A patch of helices offers a binder little backbone to pair with, so recognition has to come mostly from side chains. On this target, an Hpt domain-containing protein from Psychrobacter, those were an awkward mix: greasy leucines and methionine among acidic residues, beside a low stretch of alanine and glycine. A nanobody had to cover the nonpolar parts without stranding the charges.

Every structure and outcome here was computed, and none was measured.

Target: MSQTHDQTLTDIVIDYEQFDEMRDLLEDDFQELVSTYIIDSRHRIGLLATAVTENDNVNGFEIAHAIKGASANLGAVQMLELSSKLQEASRANTINQYESTVKQMMAAMDTLEADIQKYLGLS

Starting nanobody: QVQLQESGGGSVQAGGSLTLSCAASGYTESLNVMGWFRQAPGKENEGVAAIILFADITTYADSVKGRFTISRDNAKDTVYLRMNSLKPEDTAIYYCASDFDVFMRRSEYDYWGQGTQVTVSS

Co-folded model of the target and the binder:
């Protein structure tokens, strides 16, 4: 990545080794984890958009933390990268400069859901 | 941020039982995972049990499977570790932790309690 475009998003949507490891660990519970992750993450992205608009770095940090942790567990690499960026922006009290990153998260969530459905044979 | 406070530690004879509690306060709705780690004298910190909060899915270290049970109350701010059939090797400081990896590996933003001592005498 060049120094002028630290915001360049990875092409990797899912770390399938991590994703499959989680599926093996959770067995019958895995589908509920995935469904709940998608629903909760979309809700949290909406809350994060508000935090960005209001420059609410305290709430922004906590919301990004929640998305980051859930994304890391599932192997959602783009979501992990974007939430990490927003968490760091919040730590620096600059979250209001990252509206485009929240829009990238919305798009990344759509891509992730489609890729999961394809991988699991649900679409 | 999140604060975690453990309670319920103590001394017990081998074969006995203890239940640890961990109360969370602060931004608790941001938590993904809660659970327990332990550190015995001269040993590395190790994961014991974890619960994925939004799905109530539990995981355990092999050394405690069948003897320990992690659970939480419906208010979702308190997590319990019921420890049965305790052995001297379970002697350790037990730490409540949150937002570590579900495979019980450290994460960038782990929250940790201060620890509670469990001592199991033979």
């Amino acid at each position: 990545m060049s120094q002028t475009h630290d915001q360049t998003l990875t092409d990797i949507v899912i770390d399938y080794e991590q994703f499959d490891e989680m599926r093996d660990l959770l067995e019958d519970d895995f589908q509920e984890l995935v469904s709940t992750y998608i629903i909760d993450s979309r809700h949290r992205i909406g809350l994060l958009a508000t935090a960005v608009t209001e420059n609410d770095n305290v709430n922004g940090f906590e919301i990004a933390h929640a998305i980051k942790g859930a994304s890391a567990n599932l192997g959602a690499v783009q979501m992990l990268e974007l939430s990490s960026k927003l968490q760091e922006a919040s730590r620096a009290n600059t979250i209001n400069q990252y509206e485009s990153t929240v829009k990238q998260m919305m798009a990344a969530m759509d891509t992730l859901e489609a890729d999961i459905q394809k991988y699991l044979g649900l679409s | 941020q999140v604060q975690l406070q453990e309670s319920g530690g103590g001394s017990v004879q081998a074969g006995g039982s203890l239940t640890l509690s961990c109360a969370a306060s602060g931004y608790t709705e941001s938590l993904n995972v809660m659970g327990w780690f332990r550190q015995a004298p001269g040993k590395e910190n190790e994961g014991v049990a974890a619960i994925i909060l939004f799905a109530d899915i539990t995981t355990y270290a092999d050394s405690v499977k069948g003897r320990f049970t992690i659970s939480r109350d419906n208010a979702k701010d308190t997590v319990y570790l019921r420890m049965n059939s305790l052995k001297p090797e379970d002697t350790a400081i037990y730490y409540c932790a949150s937002d570590f990896d579900v495979f019980m590996r450290r994460s960038e933003y782990d929250y940790w309690g201060q620890g509670t001592q469990v001592t199991v005498s033979s």

Residues are numbered sequentially along each chain, not by an antibody scheme. All changes were to the binder, each variant built on the running best.

## Variant 1: F54Y

F54, in CDR2, rested against target L33 and T36. With F54Y, the modelled complex appeared more stable than the starting one, and this became the running best.

Tyrosine kept those neighbors and reached target Y37 and A70, while binder N32 gained a hydrogen bond to target R44. A ring with a polar tip probably suited this partly polar surface.

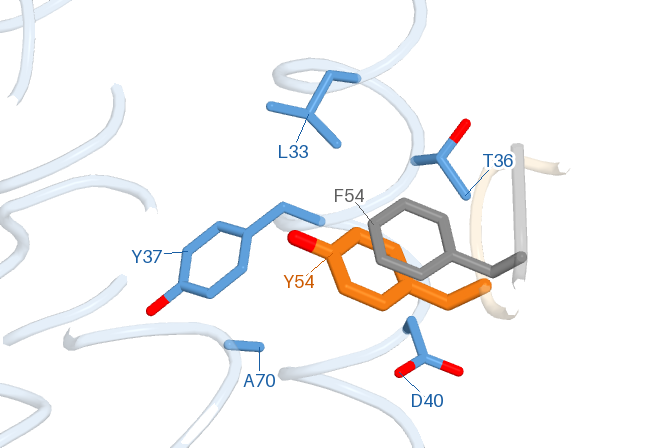
F54Y beside target L33, T36, Y37 and A70, with the old side chain gray, the new one orange and target residues blue. Throughout, dashed lines are the polar contacts of just the one model drawn; the text counts only contacts that most of the models share.

## Variant 2: N32D+Y111F

N32, in CDR1, lay against target A66 and A70, hydrogen bonding to R44 and the A66 backbone. Y111, in CDR3, grazed target E62 and H65. The pair was predicted to bind neither tighter nor looser, and was set aside.

D32 switched to target G69 and a hydrogen bond with N73, while F111 made no lasting contact. The new interactions may have offset the old.

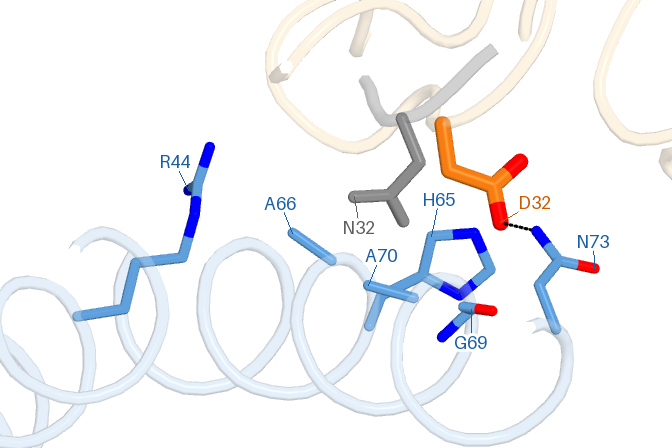
N32D near target R44, A66, G69, A70 and N73.

## Variant 3: V102T

V102, in CDR3, touched target M22 and N73, its backbone hydrogen bonding to the latter. Predicted affinity for V102T stayed the same, so valine remained.

Threonine, similar in shape, preserved these contacts and added a hydrogen bond to target N73. That bond may only have repaid the cost of taking a hydroxyl out of water.

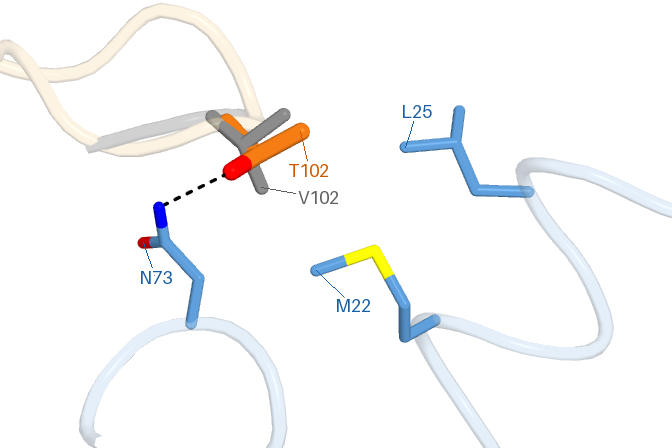
V102T with target M22, L25 and N73.

## Variant 4: Y54F+F103L

Y54 spanned target L33, T36, Y37 and A70, and F103, in CDR3, covered target E21 and L25. This variant was expected to lose affinity and was dropped.

F54 no longer reached target A70, although L103 added M22 and binder R105 formed a salt bridge with target E21. Undoing the first gain was a plausible cause, but the leucine could have contributed.

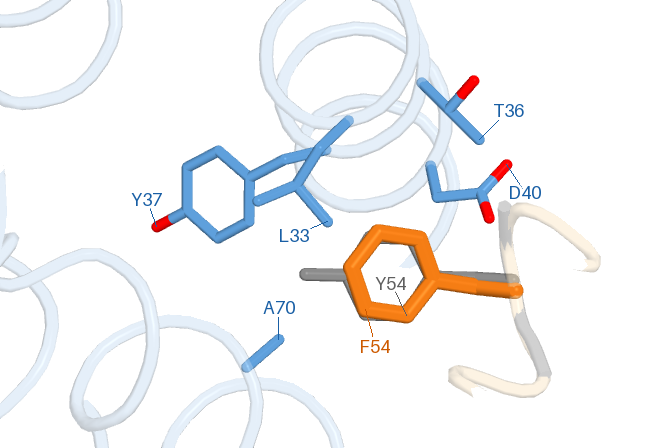
Y54F with target L33, T36, Y37 and A70.

## Variant 5: S30R+N32Y

S30, in CDR1, hydrogen bonded to target E62, and N32 bridged target R44, A66 and A70. Carrying both changes, the predicted complex looked as stable as the running best, which stood.

R30 made a salt bridge with target E62, while Y32 touched only G69. Exposed salt bridges often earn little, or a gain and a loss may have cancelled.

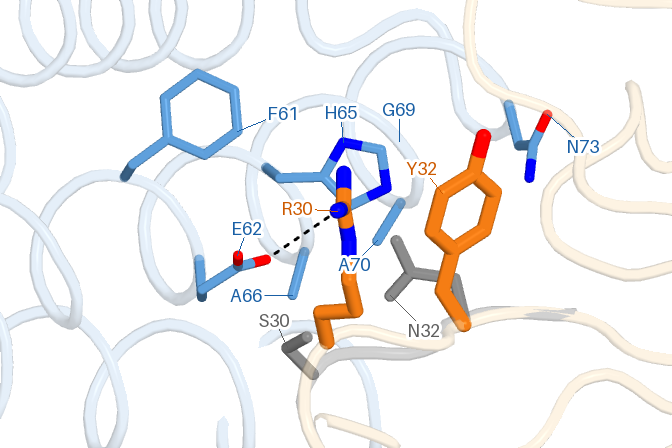
S30R and N32Y near target E62, A66, G69 and A70.

## Variant 6: Y54F+D101N

Y54 sat against target L33, T36, Y37 and A70, whereas D101, in CDR3, only brushed target N73. The model suggested a looser binder, and neither change was kept.

N101 stayed peripheral. F54 again lost target A70, and binder N32 lost its bond to target R44. Both contacts had arrived with tyrosine, which pointed toward the missing hydroxyl without clearing D101N.

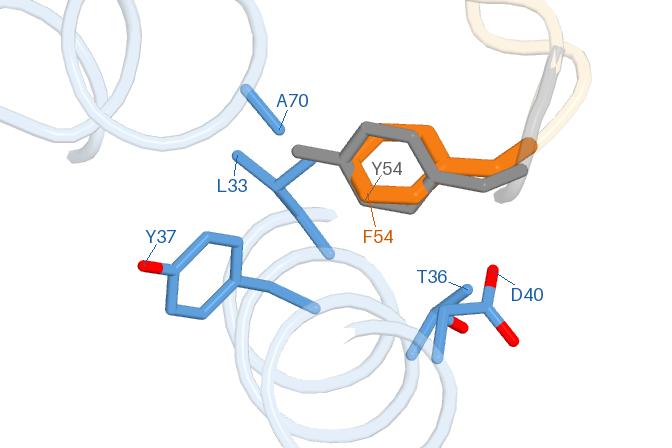
Y54F among target L33, T36, Y37 and A70.

## Variant 7: I57T+D99T

I57, in CDR2, leaned on target D29 and L33, and D99, in CDR3, hydrogen bonded to target H65. Predicted affinity fell sharply, and the variant was discarded.

The binder could not be placed reliably, leaving no new contacts to read. Losing nonpolar bulk, a carboxylate or both could have been responsible.

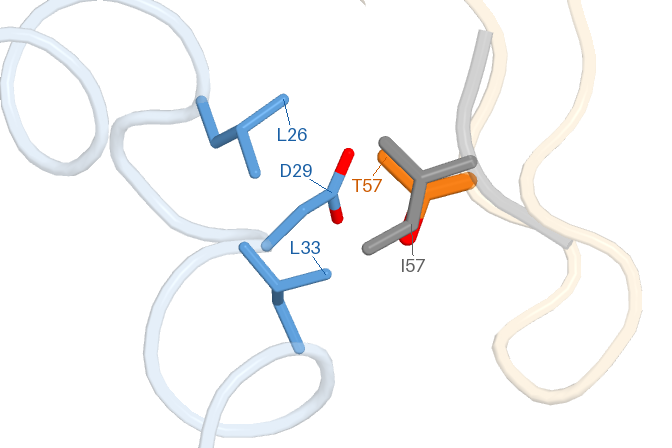
I57T with target L26, D29 and L33.

## Variant 8: Y111H

Y111 made only glancing contact with target E62 and H65. The Y111H variant was expected to keep the affinity of the running best, and was not adopted.

Histidine found no consistent partner, suggesting that this position contributed little.

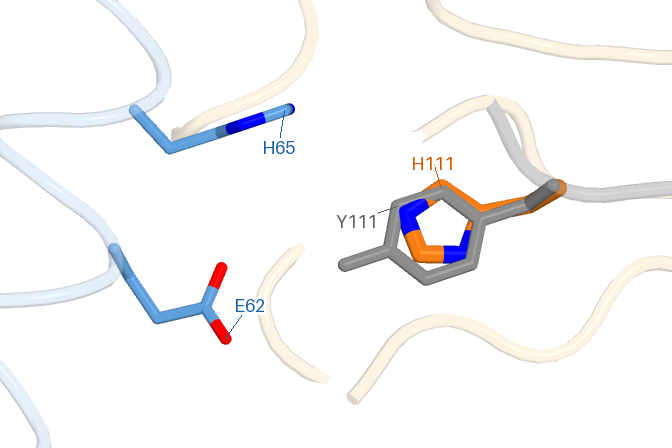
Y111H near target E62 and H65.

## Variant 9: V33P

V33, in CDR1, skimmed target N73. With V33P, the computed complex appeared far less stable, so valine stayed.

Proline skimmed the same residue, but the binder shifted, and its N32 lost the hydrogen bonds to target R44 and A66. New contacts elsewhere did not compensate. Proline restricts the backbone and removes its amide hydrogen, which probably distorted the loop's base.

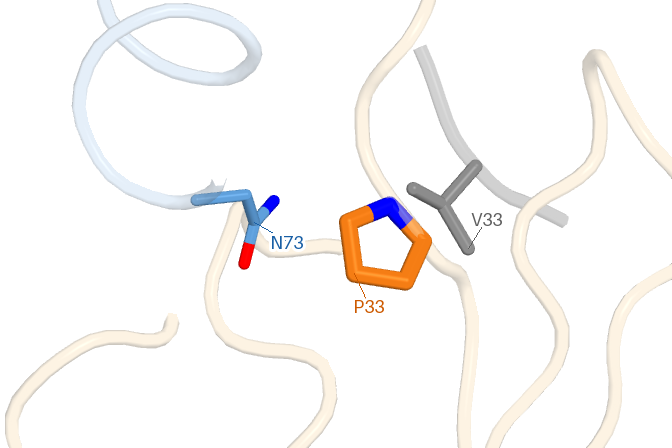
V33P beside target N73.

## Variant 10: N32V+E108M

N32 hydrogen bonded to target R44 and A66, and E108, in CDR3, formed a salt bridge with target K68. Together the changes left modelled binding neither tighter nor looser, and were not kept.

V32 settled against target A66, G69 and A70, while M108 had no stable contact. Nonpolar contact apparently could replace hydrogen bonding over these small residues.

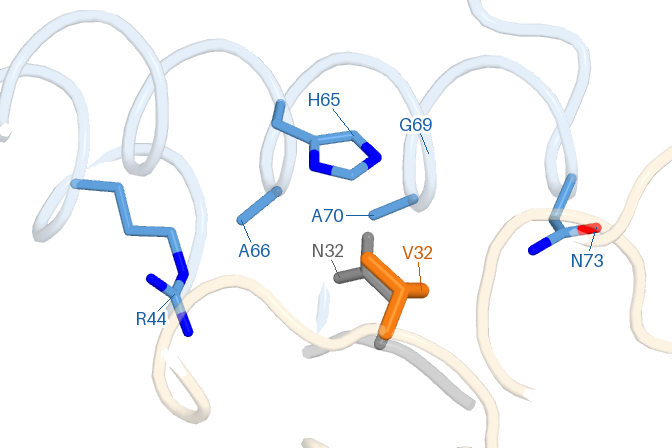
N32V with target R44, A66, G69 and A70.

## Variant 11: Y54I+D99W

Y54 covered target L33, T36, Y37 and A70, and D99 engaged target H65. Predicted affinity went down, and the running best stood.

I54 retained only target T36, and W99 found no lasting partner. Either the shrunken footprint or the lost hydrogen bond could explain the decline.

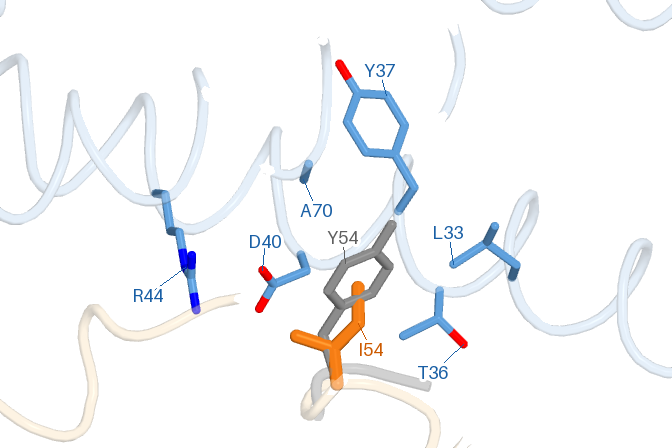
Y54I near target L33, T36, Y37 and A70.

## Variant 12: E108G

E108 paired with target K68. The E108G variant was expected to hold its affinity, and did not replace the running best.

The salt bridge vanished, as did binder Y109's contacts with target Q87 and R91. All of these therefore seemed dispensable.

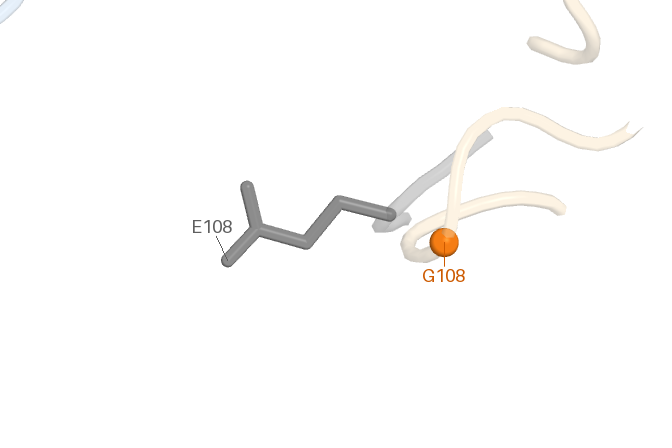
E108G, with the old binder laid onto the new pose and no target residue close enough to draw.

## Variant 13: D99Y

D99 lay against target H65 and hydrogen bonded to it. Carrying D99Y alone, the modelled complex appeared less stable, and aspartate was retained.

Like tryptophan, tyrosine made no sustained contact. Links to target K68, Q87 and R91 also went, but E108G had shed those harmlessly. That implicated the lost histidine bond, or a ring too bulky for the space.

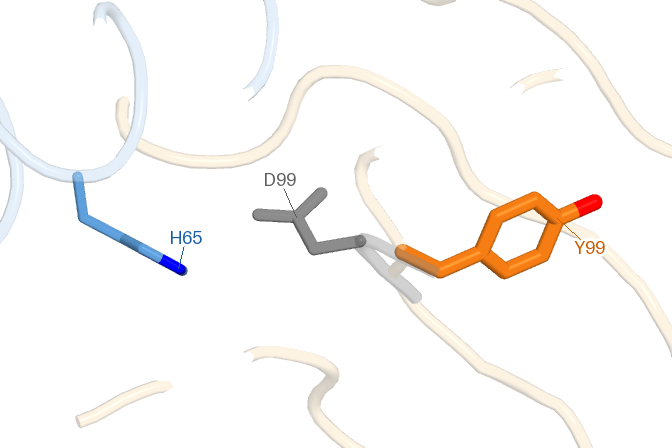
D99Y beside target H65.

## Variant 14: D101E

D101 sat at the fringe of target N73. D101E was predicted to make the binder neither tighter nor looser, so it was left behind.

Glutamate kept the charge and the marginal contact, and its extra length apparently reached nothing useful.

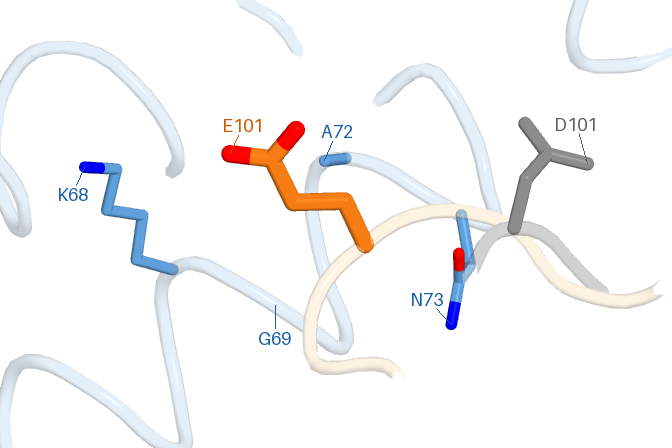
D101E near target K68, G69, A72 and N73, with the old binder laid onto the new pose.

## Variant 15: I57T+Y109N

I57 touched target D29 and L33. Y109, in CDR3, spread across target F61, H65, Q87 and R91, hydrogen bonding to the last. Predicted affinity dropped steeply, and the pair was rejected.

T57 touched only target L26, N109 hardly engaged, and CDR1 lost contacts too. Shrinking these side chains likely removed useful buried surface. I57T had now featured in both this setback and variant 7, though never alone.

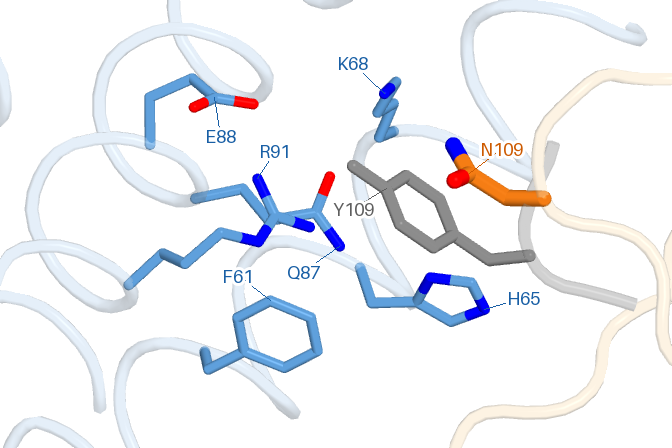
Y109N near target F61, H65, Q87 and R91.

## Variant 16: N32T+M104F

N32 contacted target R44, A66 and A70, while M104, in CDR3, had no regular partner. The variant was expected to gain affinity and became the running best.

T32 lay against target A66 and G69, binder Y54 extended to target D40, and F104 remained unengaged. Compact threonine may have suited the flat surface, or phenylalanine may have steadied its loop. The contacts did not settle which.

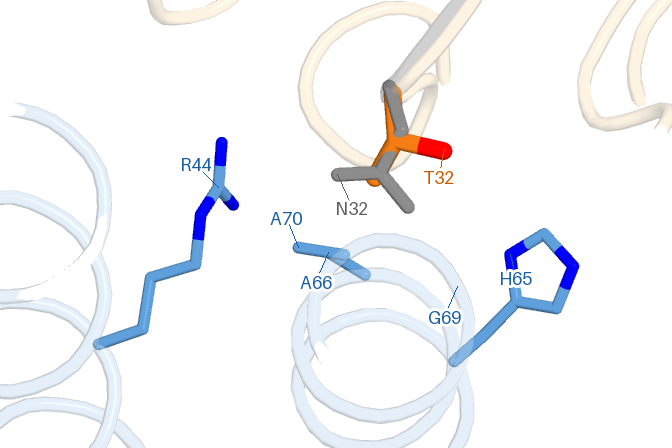
N32T with target R44, A66, G69 and A70.

## Variant 17: T28Y+F103P

T28, in CDR1, made no persistent contact, and F103 now covered target E21, M22 and L25. With both changes, the predicted complex appeared far more stable, and both were carried forward.

Y28 stayed unengaged, and P103 touched the same residues as phenylalanine. Binder T32 gained a hydrogen bond to the target's A70 backbone, though other contacts lapsed. Proline may have stiffened CDR3 in a useful shape, but this pair could not apportion credit.

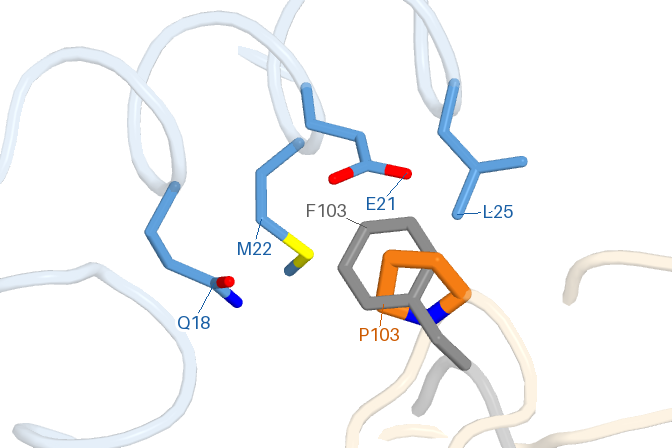
F103P against target E21, M22 and L25.

## Variant 18: P103F

P103 rested on target E21, M22 and L25, and this change restored phenylalanine while keeping Y28. The model indicated a much looser binder, so proline stayed.

F103 had the same neighbors, but binder V102 lost its close fit against target N73. This isolated the proline as important, probably through loop shape or a snugger fit. Whether Y28 helped remained unknown.

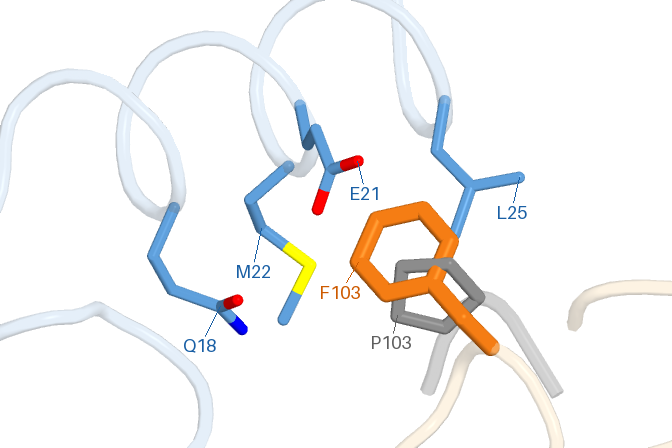
P103F against target E21, M22 and L25.

## What the target wants

The best design was variant 17, carrying T28Y+N32T+F54Y+F103P+M104F. It had a confidently modelled interface and was predicted to bind far better than the start.

Final nanobody: QVQLQESGGGSVQAGGSLTLSCAASGYYESLTVMGWFRQAPGKENEGVAAIILYADITTYADSVKGRFTISRDNAKDTVYLRMNSLKPEDTAIYYCASDFDVPFRRSEYDYWGQGTQVTVSS

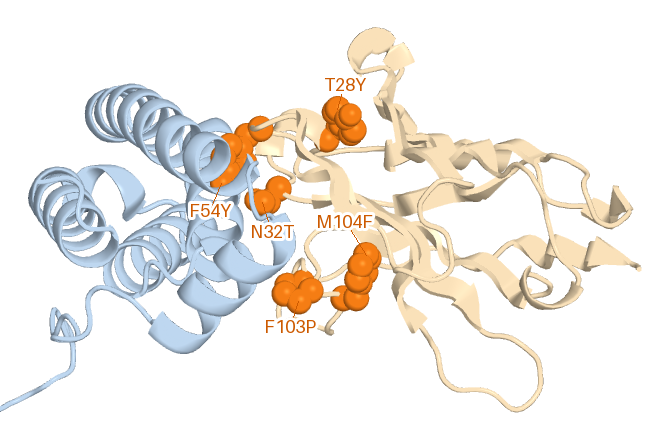
The final complex, with the target pale blue, the binder pale orange and side chains that differ from the start as orange spheres.

The predictions favored tyrosine at binder position 54, across target L33, T36, Y37, D40 and A70, and proline at 103, against target E21, M22 and L25. They also favored aspartate at 99 for target H65, and accepted valine or threonine at 102, whose backbone bonded to target N73. Keeping I57 and Y109 looked prudent, though neither was tested alone.

Binder position 32, over target G69 and A70, seemed permissive, with threonine part of a winning pair. Positions 108 and 111 tolerated substitution, and an extra hydrogen bond or salt bridge did not reliably raise predicted affinity.

The predictions argued against proline at binder position 33, large aromatics at 99, a return to phenylalanine at 54 or 103, and combinations that made 57 or 109 smaller and more polar.